The target is an SHSP domain-containing protein from Candidatus Uhrbacteria.

Target sequence: MEEQQSFSECPSCIPEHEGQLSVDILEDDQALYIRSAVAGTRTEDLDIAITYDTITIRGKRQHSLPKNTHTIIHLQECYWGEYSRSVVLPSHIQPDKAEANIQNGILTITLPKAEITEHLSILEIE

Starting minibinder: SAEELRRRLLGRMYNGIANINSLMEQAPYFASLGIDREDGFRGMLRSVREDLDEIAQYIPPDDPELRAAYAAYRAAYARLAALVDETYAAMRQ

Nothing here is measured in a lab: all structures and effects on binding are predictions.

Q: Does the binder attach to the target better after G40K?

A: No, it is predicted to attach far less well. In the parent, the best design so far, Gly40 on helix 2 hydrogen-bonds through its backbone to the target's Asp53. The mutant has no reliable bound structure. Lysine could in principle pair with aspartate, but this close approach may leave no room for it.

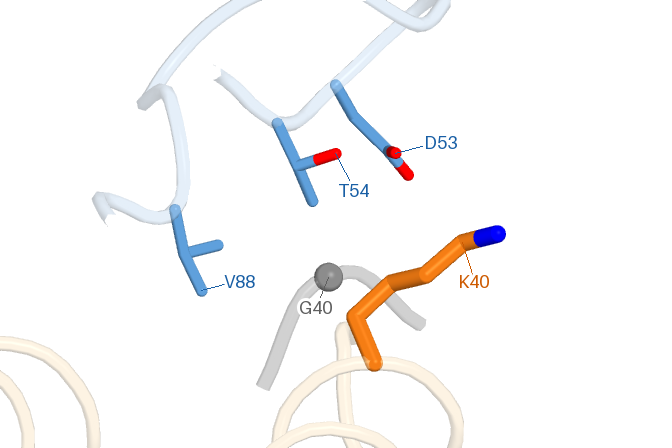
G40K beside target Asp53, Thr54 and Val88, with the old residue gray, the new one orange and the target's residues blue. In every panel, a dashed line is a polar contact in that particular model; the text counts only contacts that most of the models share.

Q: How would E3S/R37H/F41I alter engagement with the target?

A: It weakens predicted engagement. The parent's loop residue Arg37 lies against target Val88, Ser91 and His92 and hydrogen-bonds to the Pro90 backbone. Binder Phe41 also meets target Val88, while binder Glu3 has no steady partner. The mutant cannot be placed with confidence, so lost reach around that valine is only a plausible explanation.

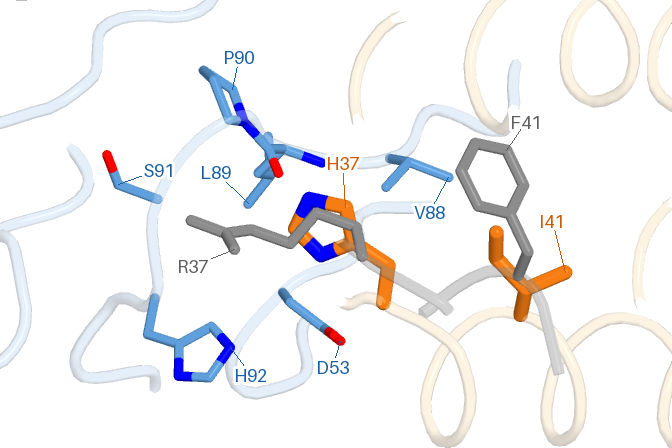
R37H/F41I near target Asp53 and Val88 through His92.

Q: What is the effect of R12K/N19F/S22D on binding?

A: Negative, by prediction. On the parent's helix 1, Asn19 hydrogen-bonds to target Gln20 and Ser84, Ser22 bonds to target Arg85, and Arg12 makes no lasting contact. No dependable complex emerges for the mutant. Phenylalanine cannot replace asparagine's side-chain hydrogen bonds, though the three changes are not separated here.

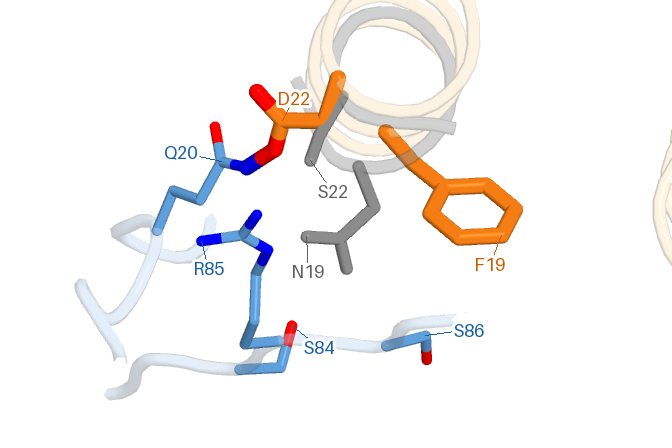
N19F/S22D with target Gln20, Ser84, Arg85 and Ser86.

Q: Can I order E3L/F30E/R37K and expect to keep binding?

A: No, predicted binding drops sharply. The parent's Phe30, on helix 1, covers target Val88, Leu89 and Pro90, a nonpolar patch that probably suits glutamate poorly. Lysine also lacks the broad hydrogen-bonding head of binder Arg37. With the mutant's position uncertain, the blame cannot be assigned to one change.

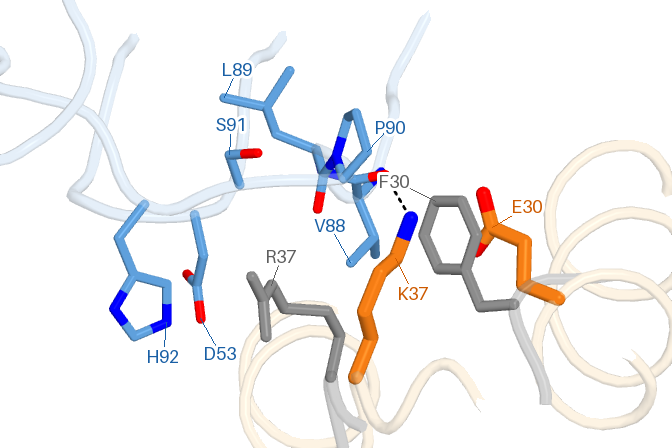
F30E/R37K around target Val88, Leu89 and Pro90.

Q: Might the M44L mutant be expected to bind more poorly?

A: No, it is expected to bind far better, and it becomes the parent. Met44 on helix 2 rests against target Thr54 and Ser86; leucine keeps both and adds Val87. Its branched, less flexible side chain may fit these strands more snugly. Elsewhere, binder Arg37 gains a hydrogen bond to the target's Leu89 backbone, while binder Ser22 loses its bond to target Arg85.

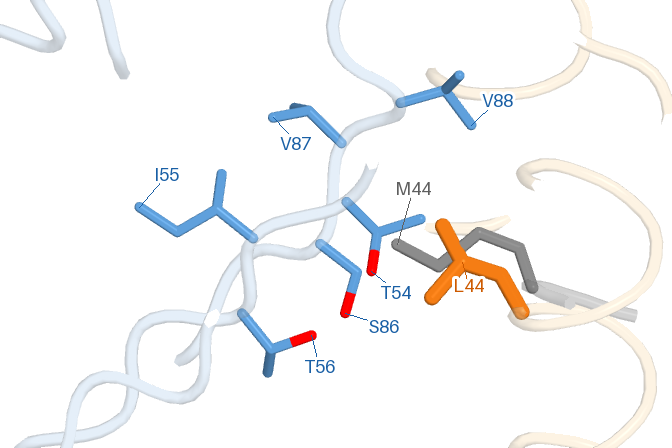
M44L facing target Thr54, Ser86 and Val87.

Q: What is L23F/F41E/L44T likely to do to binding?

A: Greatly diminish it, the prediction says. The parent's Leu23, Phe41 and Leu44 form a hydrophobic surface over target Thr54 and Ser86 through Val88. The mutant adds bulk, introduces a charge and shortens a side chain all at once. That probably spoils the fit, although there is no trustworthy structure to inspect.

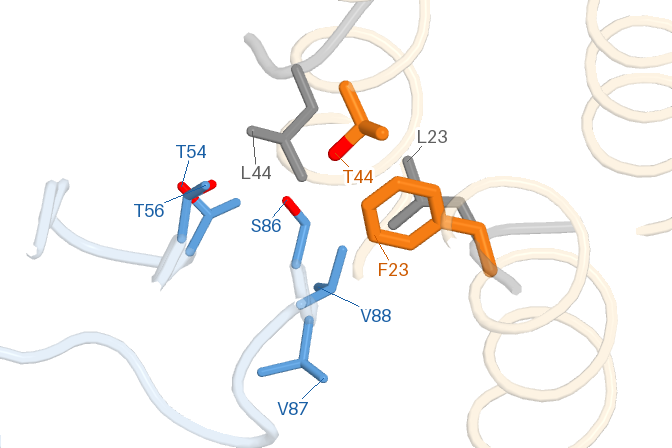
L23F/L44T beside target Thr54 and Ser86 through Val88.

Q: Does the binder attach better with N15R/N19Q/R37I?

A: No, modelled attachment is weaker. On the binder, Arg15 forms a salt bridge with target Glu82 and Gln19 bonds to the target's Ser84 and Ser86 backbones. But Asn15's hydrogen bonds to target Gly19, Gln20 and Ser84 vanish, as do Arg37's to the target backbone, and binder Ala18 and Ser22 lose their bonds to target Gln20. The new contacts apparently do not repay the losses.

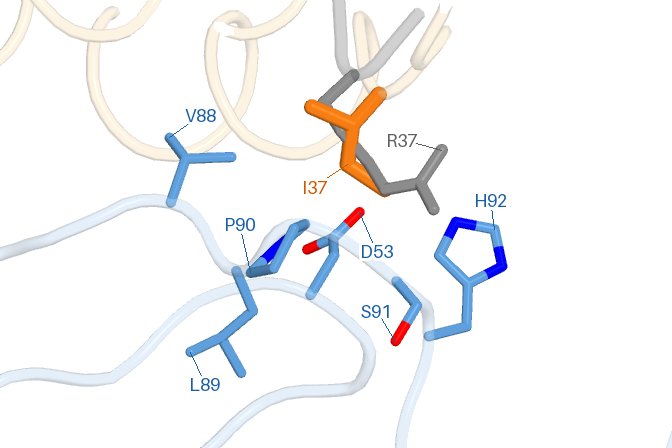
R37I near target Asp53, Val88, Leu89 and Pro90.

Q: How would Q26I affect engagement?

A: It greatly weakens computed engagement. Gln26 on helix 1 lies along target Val87 and Val88 and hydrogen-bonds to the Val88 backbone. Isoleucine only grazes that residue. Even a hydrophobic stretch of strand has polar backbone groups, and glutamine seems to have the length and the amide to use them.

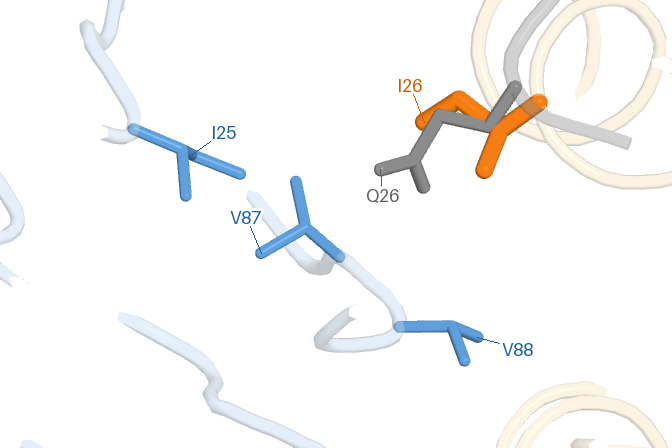
Q26I with target Ile25, Val87 and Val88.

Q: In brief, what is the effect of L23I?

A: Strongly negative, as modelled. Leu23 on helix 1 touches target Val87, whereas isoleucine meets Ser86 instead, and binder Asn15 no longer rests against target Gly19. Leucine and isoleucine are isomers, so the position of the branch appears to matter beyond hydrophobicity alone.

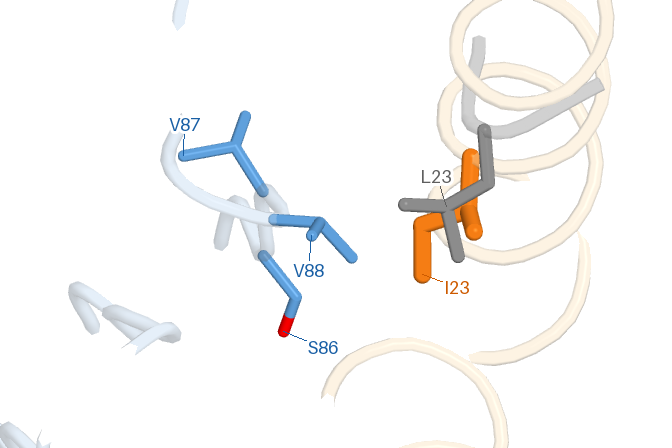
L23I opposite target Ser86, Val87 and Val88.

Q: Can I order N19S without giving up binding?

A: No, binding is predicted to fall steeply. The binder's Asn19 links target Gln20 and Ser84 through hydrogen bonds and leans on Arg85. Serine only brushes these residues and is probably too short to bridge them. Binder Ser22 also switches from target Gln20 to Arg85, and binder Arg37 loses its bond to target Leu89.

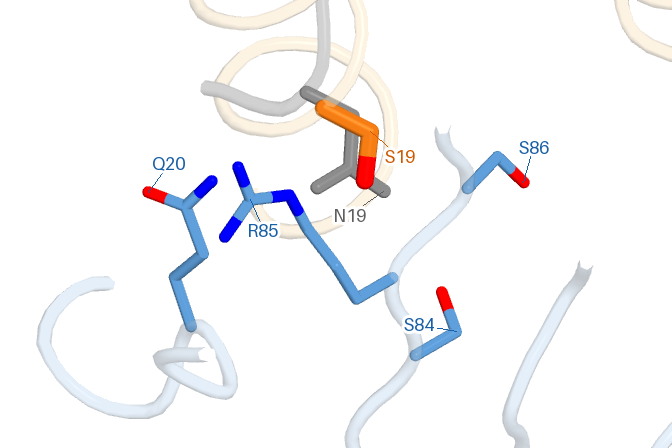
N19S among target Gln20, Ser84, Arg85 and Ser86.

Q: Might L10A/N15H/F41Y bind more poorly?

A: Yes, much poorer binding is expected. At binder position 15, histidine trades asparagine's hydrogen bonds to target Gly19, Gln20 and Ser84 for ones to Tyr79 and the Glu82 backbone. Binder Tyr41 still meets target Val88, and position 10 stays out of steady contact. The rewiring is the visible suspect, but the other changes may contribute.

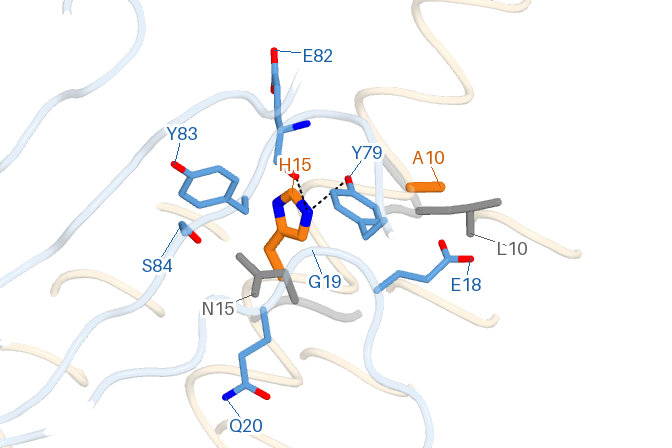
L10A/N15H with target Gly19, Gln20, Tyr79, Glu82 and Ser84.

Q: What is N19K likely to do?

A: Diminish predicted binding severely. Lysine keeps a backbone hydrogen bond to target Gln20 but gives up the bond to Ser84 and brings its positive charge near target Arg58. Binder Ala18 and Ser22 lose their bonds to target Gln20 too. Taken with N19S, this suggests the site needs asparagine's particular size and neutral amide.

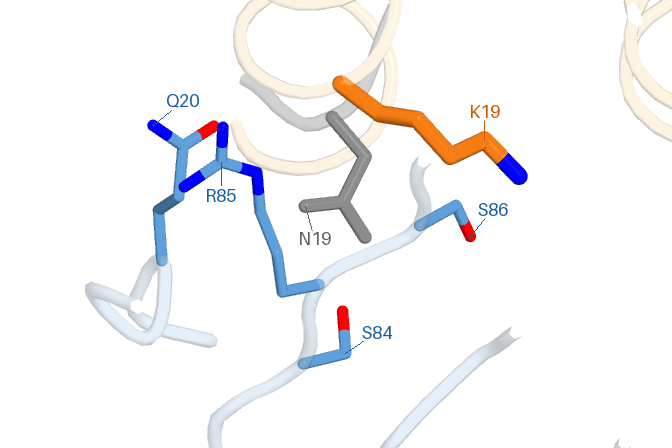
N19K beside target Gln20 and Ser84 through Ser86.

Q: Does F30H make the binder attach better?

A: No, it attaches much less well in the prediction. The binder's Phe30 spans target Val88, Leu89 and Pro90, while histidine keeps only Val88. A smaller, more polar ring seems to cover this patch poorly. Other hydrogen bonds rearrange, with binder Arg37 losing the one to the target's Leu89 backbone.

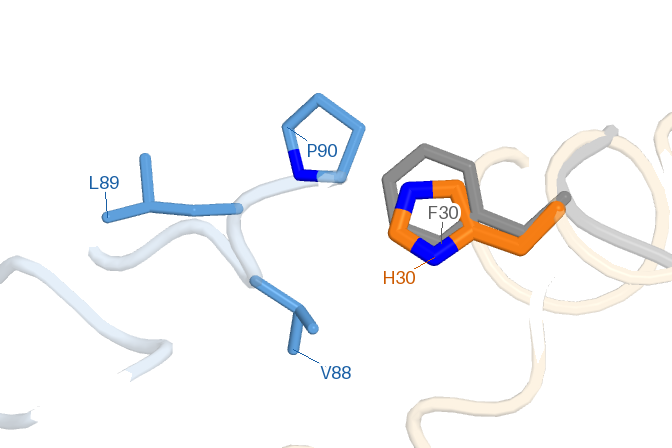
F30H at target Val88, Leu89 and Pro90.

Q: How would R37L change engagement?

A: It weakens expected engagement by a wide margin. Leucine in the binder's loop touches target Val88 and Pro90 but cannot make arginine's hydrogen bonds to the Leu89 and Pro90 backbones. Binder Phe30 also slips off target Val88 and Leu89, suggesting that arginine helps hold this end of the interface together.

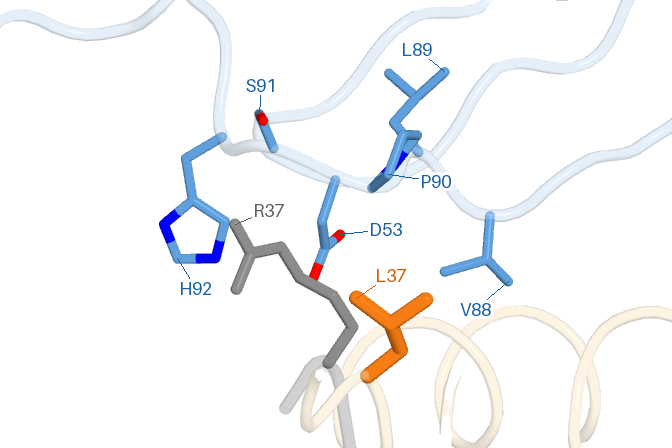
R37L alongside target Val88 through His92.

Q: In short, what does G11Y/A18T/F41Y do to binding?

A: The computed effect is very negative. Tyr11 on helix 1 makes new contacts with target Ile14, Tyr79 and Gly19, while binder Thr18 lacks alanine's backbone hydrogen bond to target Gln20. Binder Tyr41 stays on target Val88. The whole binder shifts and its Asn19 loses the bond to target Ser84, perhaps because the added bulk displaces the helix.

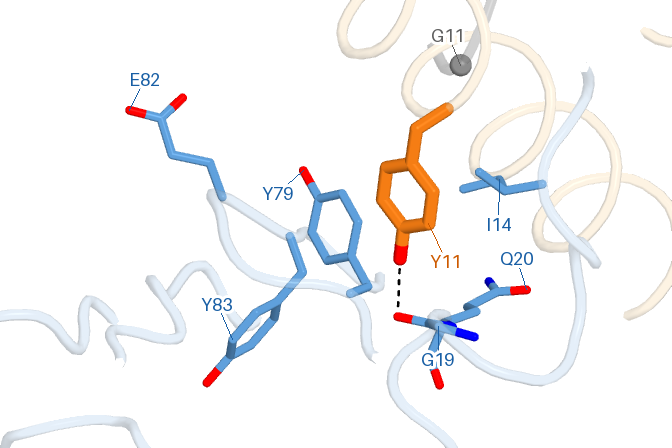
G11Y near target Ile14, Gly19 and Tyr79.

Q: Can I order P28R/F30Y/I35L and expect to keep binding?

A: Yes, binding is predicted to improve, and this mutant becomes the parent. Binder Tyr30 keeps the ring contacts with target Val88, Leu89 and Pro90 and adds a hydrogen bond to the Val88 backbone. Binder Arg28 has no steady partner, and Leu35, like isoleucine before it, only skims target Pro90. Tyrosine's hydroxyl offers a plausible explanation, but no mutant isolates it.

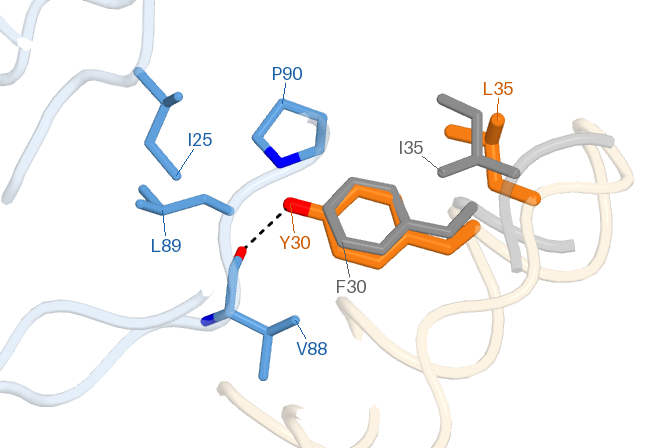
F30Y/I35L with target Ile25, Val88, Leu89 and Pro90.

Q: Might M24E/D39E/L44E be expected to bind more poorly?

A: Yes, far poorer binding is predicted. Binder Glu44 hydrogen-bonds to target Ser86 but abandons leucine's packing against Thr54, Ser86 and Val87. Binder Glu39 puts negative charge near target Asp53, and binder Arg8 loses a salt bridge to target Glu82. Position 24 has no steady contact either way. Lost packing and repulsion probably both count.

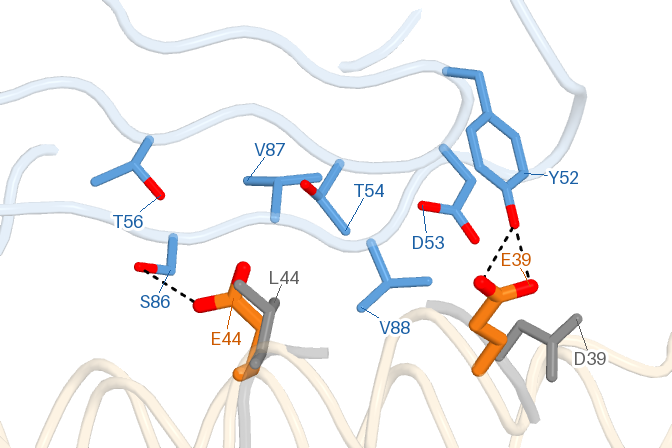
D39E/L44E near target Asp53, Thr54, Ser86 and Val87.

The best design carries P28R/F30Y/I35L/M44L. It is predicted to bind far better than the start, with a confidently modelled interface.

Final sequence: SAEELRRRLLGRMYNGIANINSLMEQARYYASLGLDREDGFRGLLRSVREDLDEIAQYIPPDDPELRAAYAAYRAAYARLAALVDETYAAMRQ

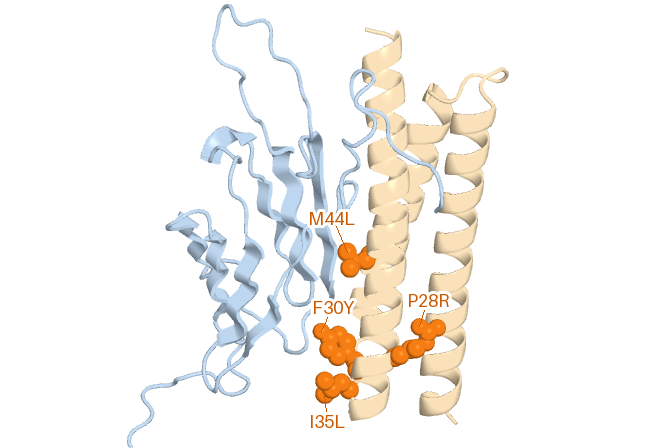
The final complex, with the target pale blue, the binder pale orange and side chains that differ from the start as orange spheres.

The predictions favor a binder that covers the target's Ser86 to Pro90 stretch with well-fitted side chains while hydrogen-bonding to its backbone. On the binder, that means leucines at 23 and 44, glutamine at 26, arginine at 37 and a large aromatic ring at 30, tyrosine in the best design. Phe41 completes this surface, though it is never changed alone, and Gly40 allows a close approach to target Asp53.

At the polar end, they favor binder Asn19 and, less certainly, Asn15 for bridging target Gln20 and Ser84. They disfavor charges in the hydrophobic cluster, like charges near target Asp53 or Arg58, and new contacts bought at the cost of the existing hydrogen-bond network.